Designing a minibinder against the phosphohistidine phosphatase SixA

The target was SixA from Oceanospirillaceae, a phosphohistidine phosphatase. Its sequence, which may represent a single domain, was: MKFYLMRHGEAEFTAPSDAQRHLTEQGVALLNRRLDSLKQELHDISCIIHSPYVRTLETAELVSRCFNVSDLYSSDLWTPESSPEKALASLEPYTEHTPLIVTHMPIIAYVEALCCEGNVSSPRSFGCGEISSITADWPAAGLGVLTHRF

The starting binder was a helical protein of 92 residues: DKEAYQLFIDYLNFLKKRIKASPDYKGSSAQELIEAFEEAKKEGKPLEDVFSPEEAAEKLEDLLDFIEETGVASEEIKKLLQELLDEFKEEL

Here is the predicted structure of the unmutated complex.
Amino acid sequence: MKFYLMRHGEAEFTAPSDAQRHLTEQGVALLNRRLDSLKQELHDISCIIHSPYVRTLETAELVSRCFNVSDLYSSDLWTPESSPEKALASLEPYTEHTPLIVTHMPIIAYVEALCCEGNVSSPRSFGCGEISSITADWPAAGLGVLTHRF
Amino acid sequence: DKEAYQLFIDYLNFLKKRIKASPDYKGSSAQELIEAFEEAKKEGKPLEDVFSPEEAAEKLEDLLDFIEETGVASEEIKKLLQELLDEFKEEL
């Protein structure tokens, strides 16, 4: 299978809660420009999975519009504090699809490390809107290869 | 730059519950950091206006020391915080 891991765009510092922080105007503008420049690389996205946070939903909506992907799924397994093992295993139903997952630091770095290195001991940070492309025989520890970062 | 402050915000939001739950929290440098962070949030101040890159690096060093002493976060989190600290130091 193939899947993408994406960190949400630049978000406002202030909100009623962390989960309710919106993307900044600049965050939206940069994401739109970046996603437009990646149409040839990411045109194979077939569905989008996102955490229930406002900034990940808004990022997912920008991806949906840019790539004409209508299948958006909210998942509590992709919050910042979620288990990276459970998050990775949740991709099992998508082995015949090409999902793009919009999530957060640190879980995004843990899932990349878990899938590609077999453990979470050497995570690497993601910038806002940064995307990893991963191929895997199965969405499990050590069975993936990081093919590119955008 | 803005990318470093975006990570700083996300890490502090991620860690603050664990930090506050530590029996060593009260009277610590970690308490000072979390209080400054929450005050800036309440006032609507951008975090880059509260901490210069040099001050952010100093606060991250103190936070890493607190984590080392208390064990409130994993080695993996310490590696991510160290990466962020290095990013702020590159701006100096």

The site on the target consisted mostly of loops. It included a polar cluster around R7, H8 and R21, the aromatic ring of F13, a largely nonpolar patch at M105, P106 and Y110, and a stretch from V120 to C128. All structures and effects on binding described here were computed, and none was tested experimentally.

Each design was compared with the best one so far, called the reference, which at first was the starting binder. Swaps always name binder residues.

Under the E76I swap, interaction with the target was predicted to be strongly disfavoured. In the reference, E76 on binder helix 4 lay against target Y110, V120, S121 and P123. Isoleucine might seem suited to such nonpolar company, yet the binder could no longer be placed reliably. The lost charge or the stiffer, branched shape may have been responsible.

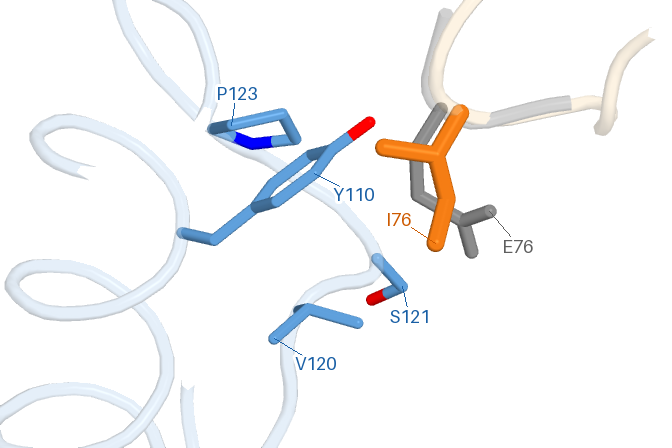
E76I is shown with the old side chain in gray, the new one in orange, and target Y110, V120, S121 and P123 in blue. Dashes in these pictures mark polar contacts in a single prediction; some don't hold up in repeat predictions, and the text doesn't count them.

Binding was evaluated for Q6Y, L47I and E76L together, which were predicted to hurt it badly. Binder Q6 had touched target E10 and C128 and hydrogen-bonded to the backbone of target A11, while binder L47 had rested on target F13. No dependable complex emerged. The design again put a hydrocarbon at position 76, but any of the swaps could have contributed.

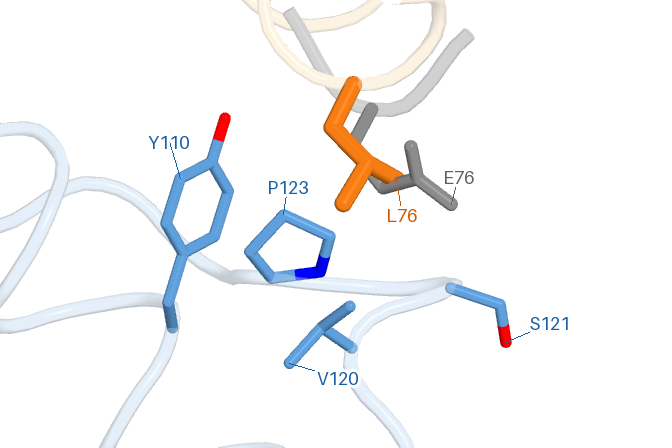
E76L is shown beside target Y110, V120, S121 and P123.

The model indicated that F37Y greatly weakened the interface. F37, on binder helix 2, had met the ring of target F13, as had binder I9, A40, K41 and L47. Tyrosine adds only a hydroxyl, but the binder's position became uncertain, perhaps because this cluster offered the polar group neither room nor a partner.

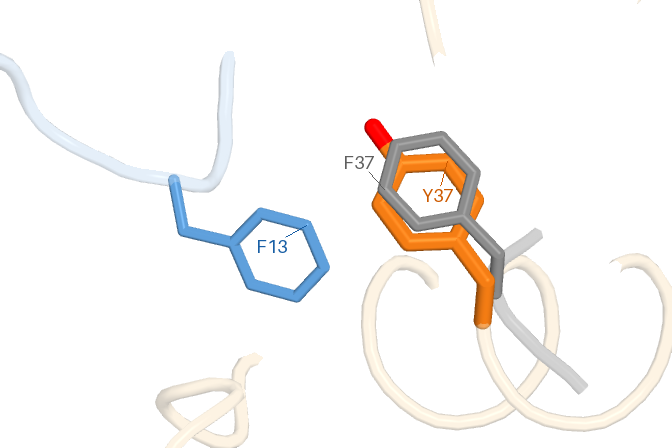
F37Y is shown next to target F13.

When E83Q was tried, predicted binding rose sharply. E83, on binder helix 4, had hydrogen-bonded to target S125, including its backbone, whereas Q83 bonded to the backbones of both P123 and S125. A charged carboxylate can only accept hydrogen bonds, while an amide can also donate to a backbone carbonyl, which probably suited this loop better. This design became the reference.

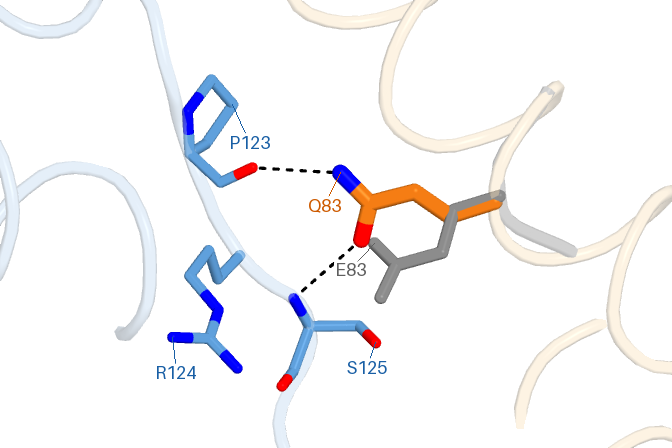
E83Q is shown with target P123, R124 and S125.

With L80M, the modelled interaction was heavily disfavoured. L80, on binder helix 4, had sat against target M105, Y110 and P123. Methionine kept M105 and P123 but lost Y110, and binder Q83 lost its bond to the backbone of target S125. Branched leucine may have filled this space better than a slender, flexible chain, steadying the next turn of the helix too.

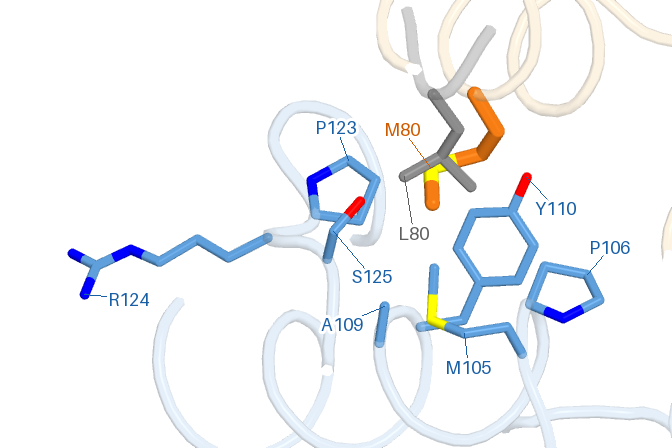
L80M is shown among target M105, P106, Y110, P123 and S125.

The combination of E3Y, L7V and L47F was computed to hurt binding severely. On binder helix 1, E3 had hydrogen-bonded to the backbone of target C128 and L7 had touched target M105, while binder loop residue L47 had met target F13. The model found no convincing arrangement afterwards. Crowding by the new rings and valine's shorter reach were both plausible causes, and they could not be separated.

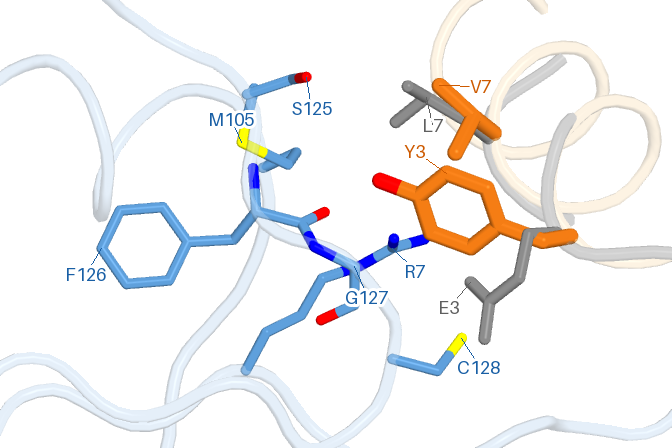
E3Y and L7V are laid onto the earlier design's pose, near target R7, M105 and C128.

According to the model, K2S, I9A and F14L together weakened the interface by a large margin. Binder S2 only grazed target E10, as the lysine had, and binder A9 still reached target F13. Binder F14 had covered target P80, E81 and P106, but leucine lost P80, possibly because a flat ring lies better against prolines. Binder Q6, Y11 and N13 also lost their respective interactions with target C128, M105 and D18, the last a hydrogen bond, suggesting a wider disturbance of helix 1.

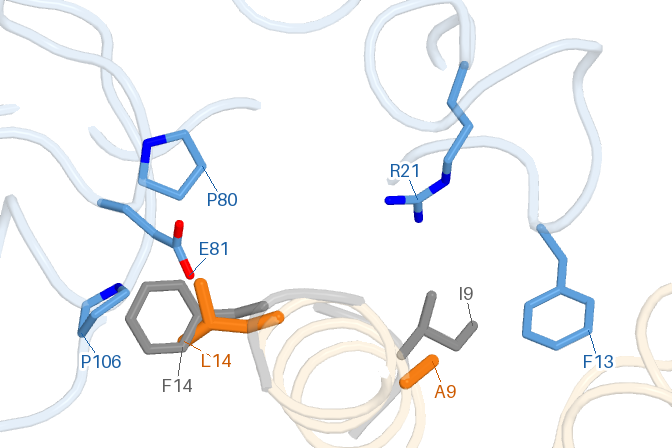
F14L and I9A are shown with target F13, R21, P80, E81 and P106.

K2T and D10G were tried together, and predicted binding dropped steeply. Binder K2 had made only glancing contact, but binder D10 had formed salt bridges with target R7 and R21 and a hydrogen bond with target H8. Glycine removes that carboxylate and tends to destabilize helices. D10G was therefore the likelier cause, although it was not tested alone and the resulting complex was too uncertain to inspect.

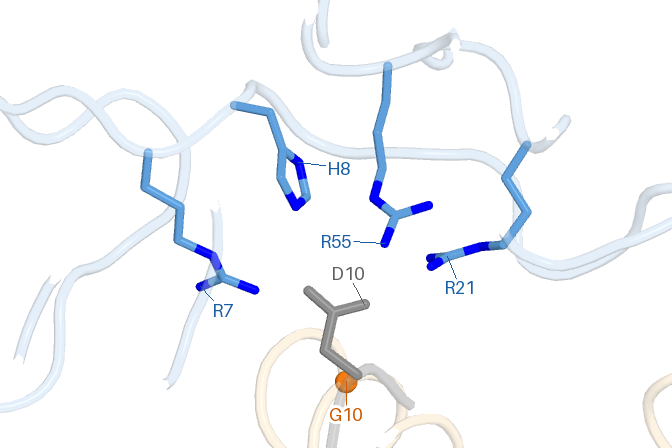
D10G is shown with target R7, H8, R21 and R55.

Under Q6N and K79V, interaction with the target was predicted to be favoured. The shorter binder N6 gave up glutamine's contacts and merely brushed target R7 and E10. Binder K79 had hydrogen-bonded to the backbone of target S121, whereas valine leaned on target P123, and binder L80 gained contact with target R124. Closer packing along helix 4 may have outweighed the lost hydrogen bonds, though neither swap was isolated. Both joined E83Q in the new reference.

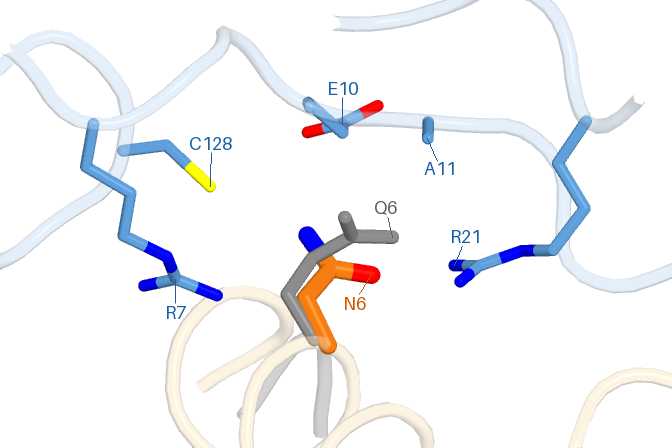
Q6N is shown near target R7, E10, A11, R21 and C128.

Binding was evaluated for E76Q, which hurt it in the model. Glutamine stayed against target Y110 and V120 but left P123. Binder N6 picked up contacts with target E10, A11 and C128, while binder E3 lost a salt bridge to target R7 and binder L80 lost target R124. Since glutamine closely resembles glutamate in shape, the result suggested that negative charge was useful here.

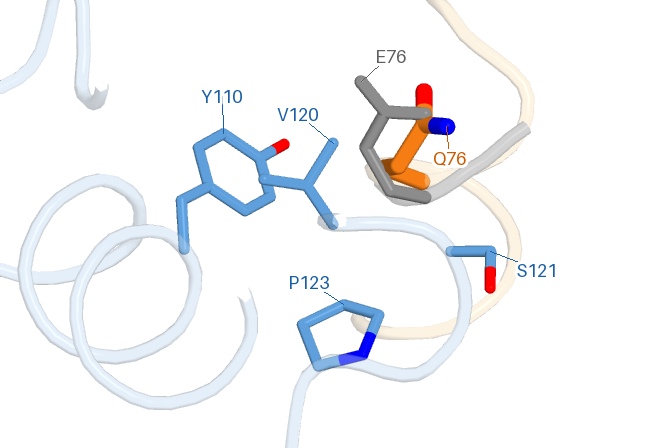
E76Q is shown beside target Y110, V120, S121 and P123.

The model found that I9L with E87L weakened the interface considerably. Binder L9 kept target F13 and also reached target R21. Binder E87 had skimmed target S125, but leucine there found no lasting partner, and binder K2 lost the salt bridge it made to target E10 in the reference. Leucine at position 9 might have disturbed R21, a partner of binder D10, but the contacts did not settle the cause.

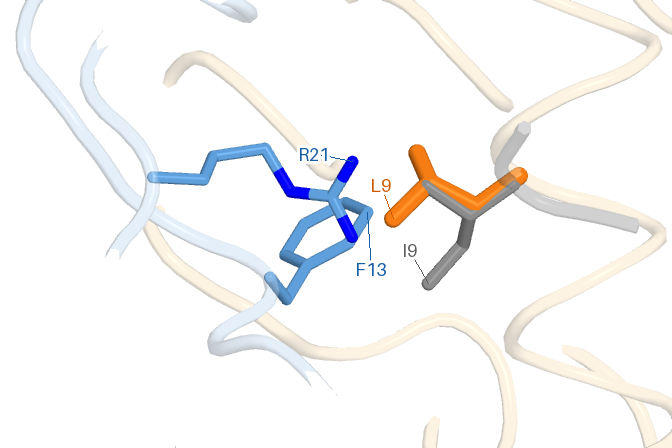
I9L is shown with target F13 and R21.

When D62N, E76Q and K89E were tried, computed binding fell. Binder positions 62 and 89 had no persistent contact with the target before or after. This time binder Q76 retained target Y110, V120 and P123, so losing P123 could not be the general explanation for glutamine's cost. The links from binder E3 to target R7 and from binder L80 to target R124 again disappeared.

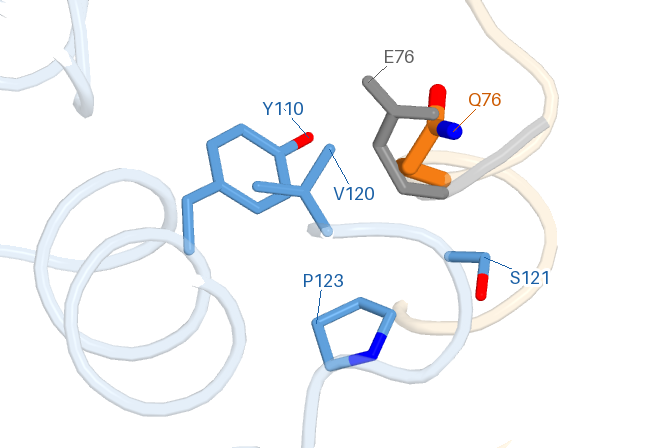
E76Q is shown against target Y110, V120, S121 and P123.

With F14Y, D62N and E76Q, the interaction was expected to be disfavoured. Binder Y14 covered target P80, E81 and P106 just as phenylalanine had, and binder N62 stayed out of the interface. Binder Q76 lost target P123, and the salt bridges from binder K2 and E3 to target E10 and R7 were gone. E76Q had already been costly alone, so this design said little about the tyrosine.

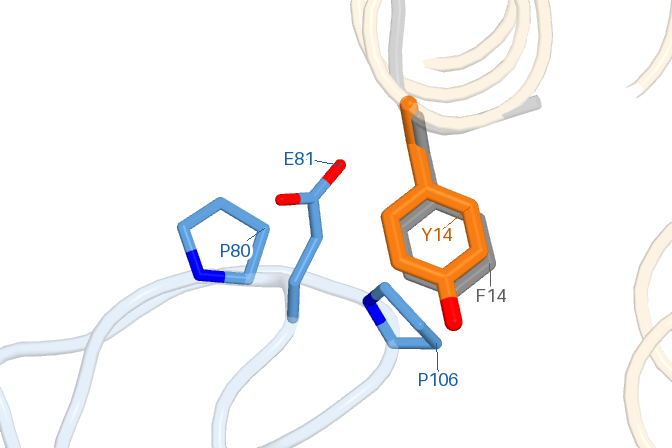
F14Y is shown with target P80, E81 and P106.

Binding was evaluated for F14Y, K45I and D49K, which were predicted to help it. The tyrosine again preserved the ring's contacts with target P80, E81 and P106. In a binder loop, position 45 remained at the fringe of target F13 and position 49 still had no stable partner, while binder E3 lost contact with target G127. These contacts did not explain the gain, and no single swap could claim it. All three were carried into the new reference.

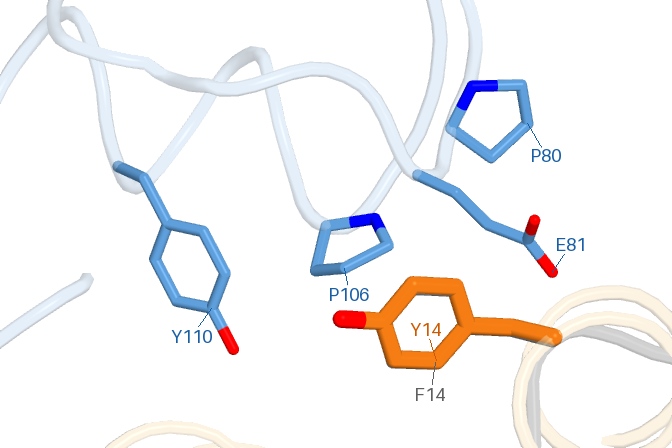
F14Y is shown with target P80, E81, P106 and Y110.

In the model, I77E left the strength of the interface about the same. I77, on binder helix 4, had touched target P106 and hydrogen-bonded through its backbone to target Y110, whereas glutamate only grazed Y110. Binder K2 also lost its salt bridge to target E10, and binder L80 lost target R124. Why these losses cost so little was unclear, and the reference kept its isoleucine.

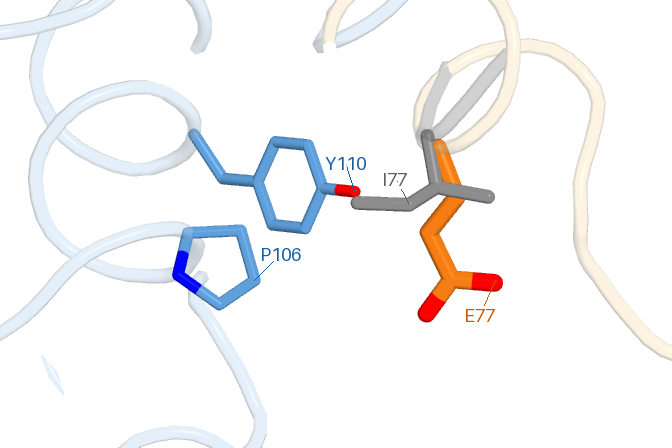
I77E is shown near target P106 and Y110.

E76Q was tried alone on this newer reference, and predicted binding dropped sharply. Glutamine held on to target Y110 and V120 and lost P123. That modest change hardly accounted for so large an effect, which again suggested a role for the charge, although binder E76 had shown no salt bridge to the target.

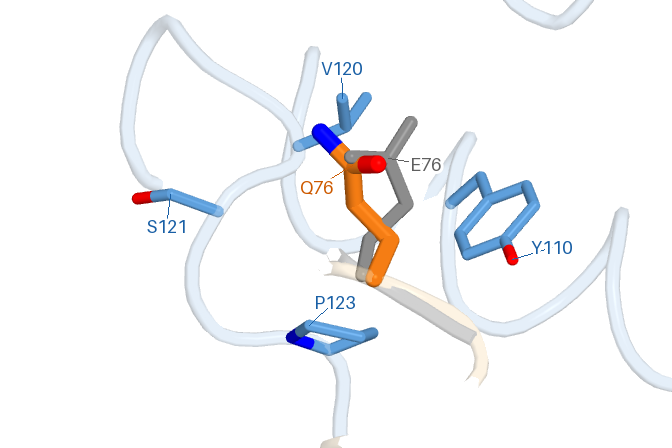
E76Q is shown with target Y110, V120, S121 and P123.

Under D1S, E76Q and I77E, the predicted interaction was essentially unaffected. Binder position 1 remained outside the interface, and binder Q76 kept target Y110, V120 and P123. Binder E77 again traded isoleucine's contacts for a light touch on target Y110, and binder L80 lost target R124. Glutamate at 77 may have replaced the charge removed from 76, although a contribution from D1S could not be excluded. The reference stayed unchanged.

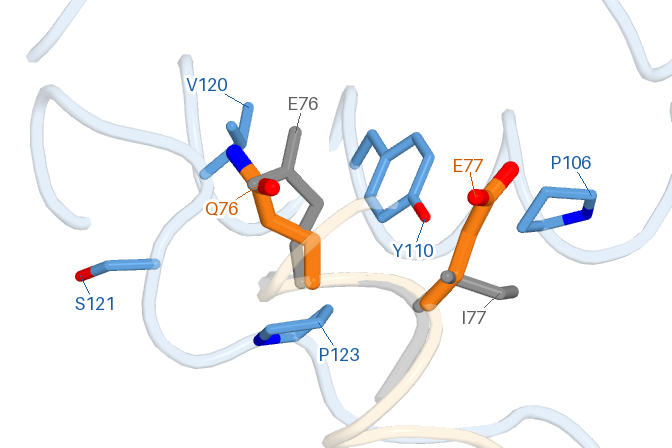
E76Q and I77E are shown with target P106, Y110, V120, S121 and P123.

D10E, Y11W and L80I were evaluated together and were predicted to hurt binding greatly. Binder D10 had engaged target R7, H8 and R21, binder Y11 had rested on target M105, and binder L80 had spanned target M105, P106, Y110 and the loop from P123 to S125. No trustworthy placement remained. Each swap kept its chemical class but altered length, bulk or branching, suggesting that exact shape mattered at one or more of these positions.

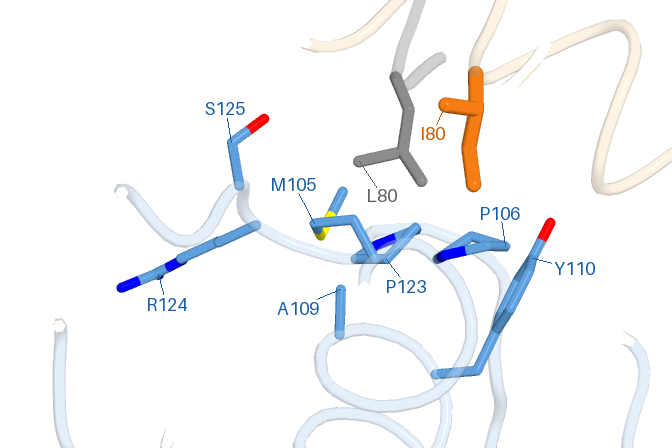
L80I is shown among target M105, P106, Y110, P123, R124 and S125.

The best design overall carried Q6N, F14Y, K45I, D49K, K79V and E83Q. It had a confidently modelled interface and was predicted to bind far better than the starting binder. Its sequence was: DKEAYNLFIDYLNYLKKRIKASPDYKGSSAQELIEAFEEAKKEGIPLEKVFSPEEAAEKLEDLLDFIEETGVASEEIKVLLQQLLDEFKEEL

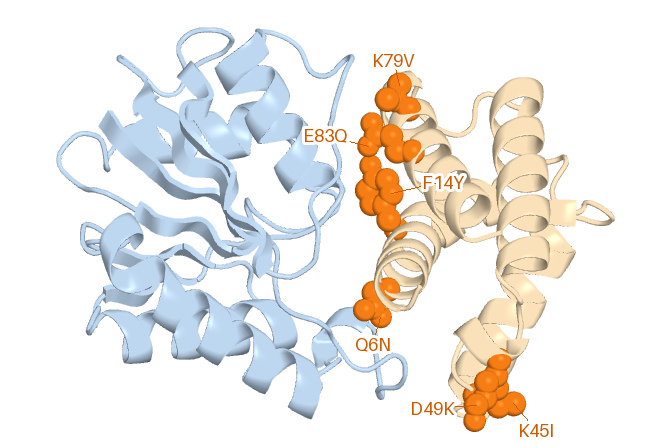
The whole final complex is shown with the target in pale blue, the binder in pale orange, and side chains that differ from the start as orange spheres.

Taken together, the predictions favoured a binder that gripped SixA mainly through helices 1 and 4. On helix 1, they favoured aspartate at 10 facing target R7, H8 and R21, leucine at 7 and tyrosine at 11 against target M105, and an aromatic ring at 14 over target P80 and P106, although these positions were only changed in combinations. Around target F13, they favoured the existing cluster of binder I9, F37, A40 and K41.

On helix 4, the predictions favoured leucine at 80 for the nonpolar patch, glutamine at 83 for the target's loop backbone, and an acidic residue at 76, or possibly at 77 instead. Valine at 79 fitted against target P123 as part of a beneficial pair of swaps. The changes to avoid, by these predictions, were adding a hydroxyl at 37, reshaping the leucine at 80, removing the charge at 76 with no replacement nearby and, less certainly, removing or lengthening the side chain at 10.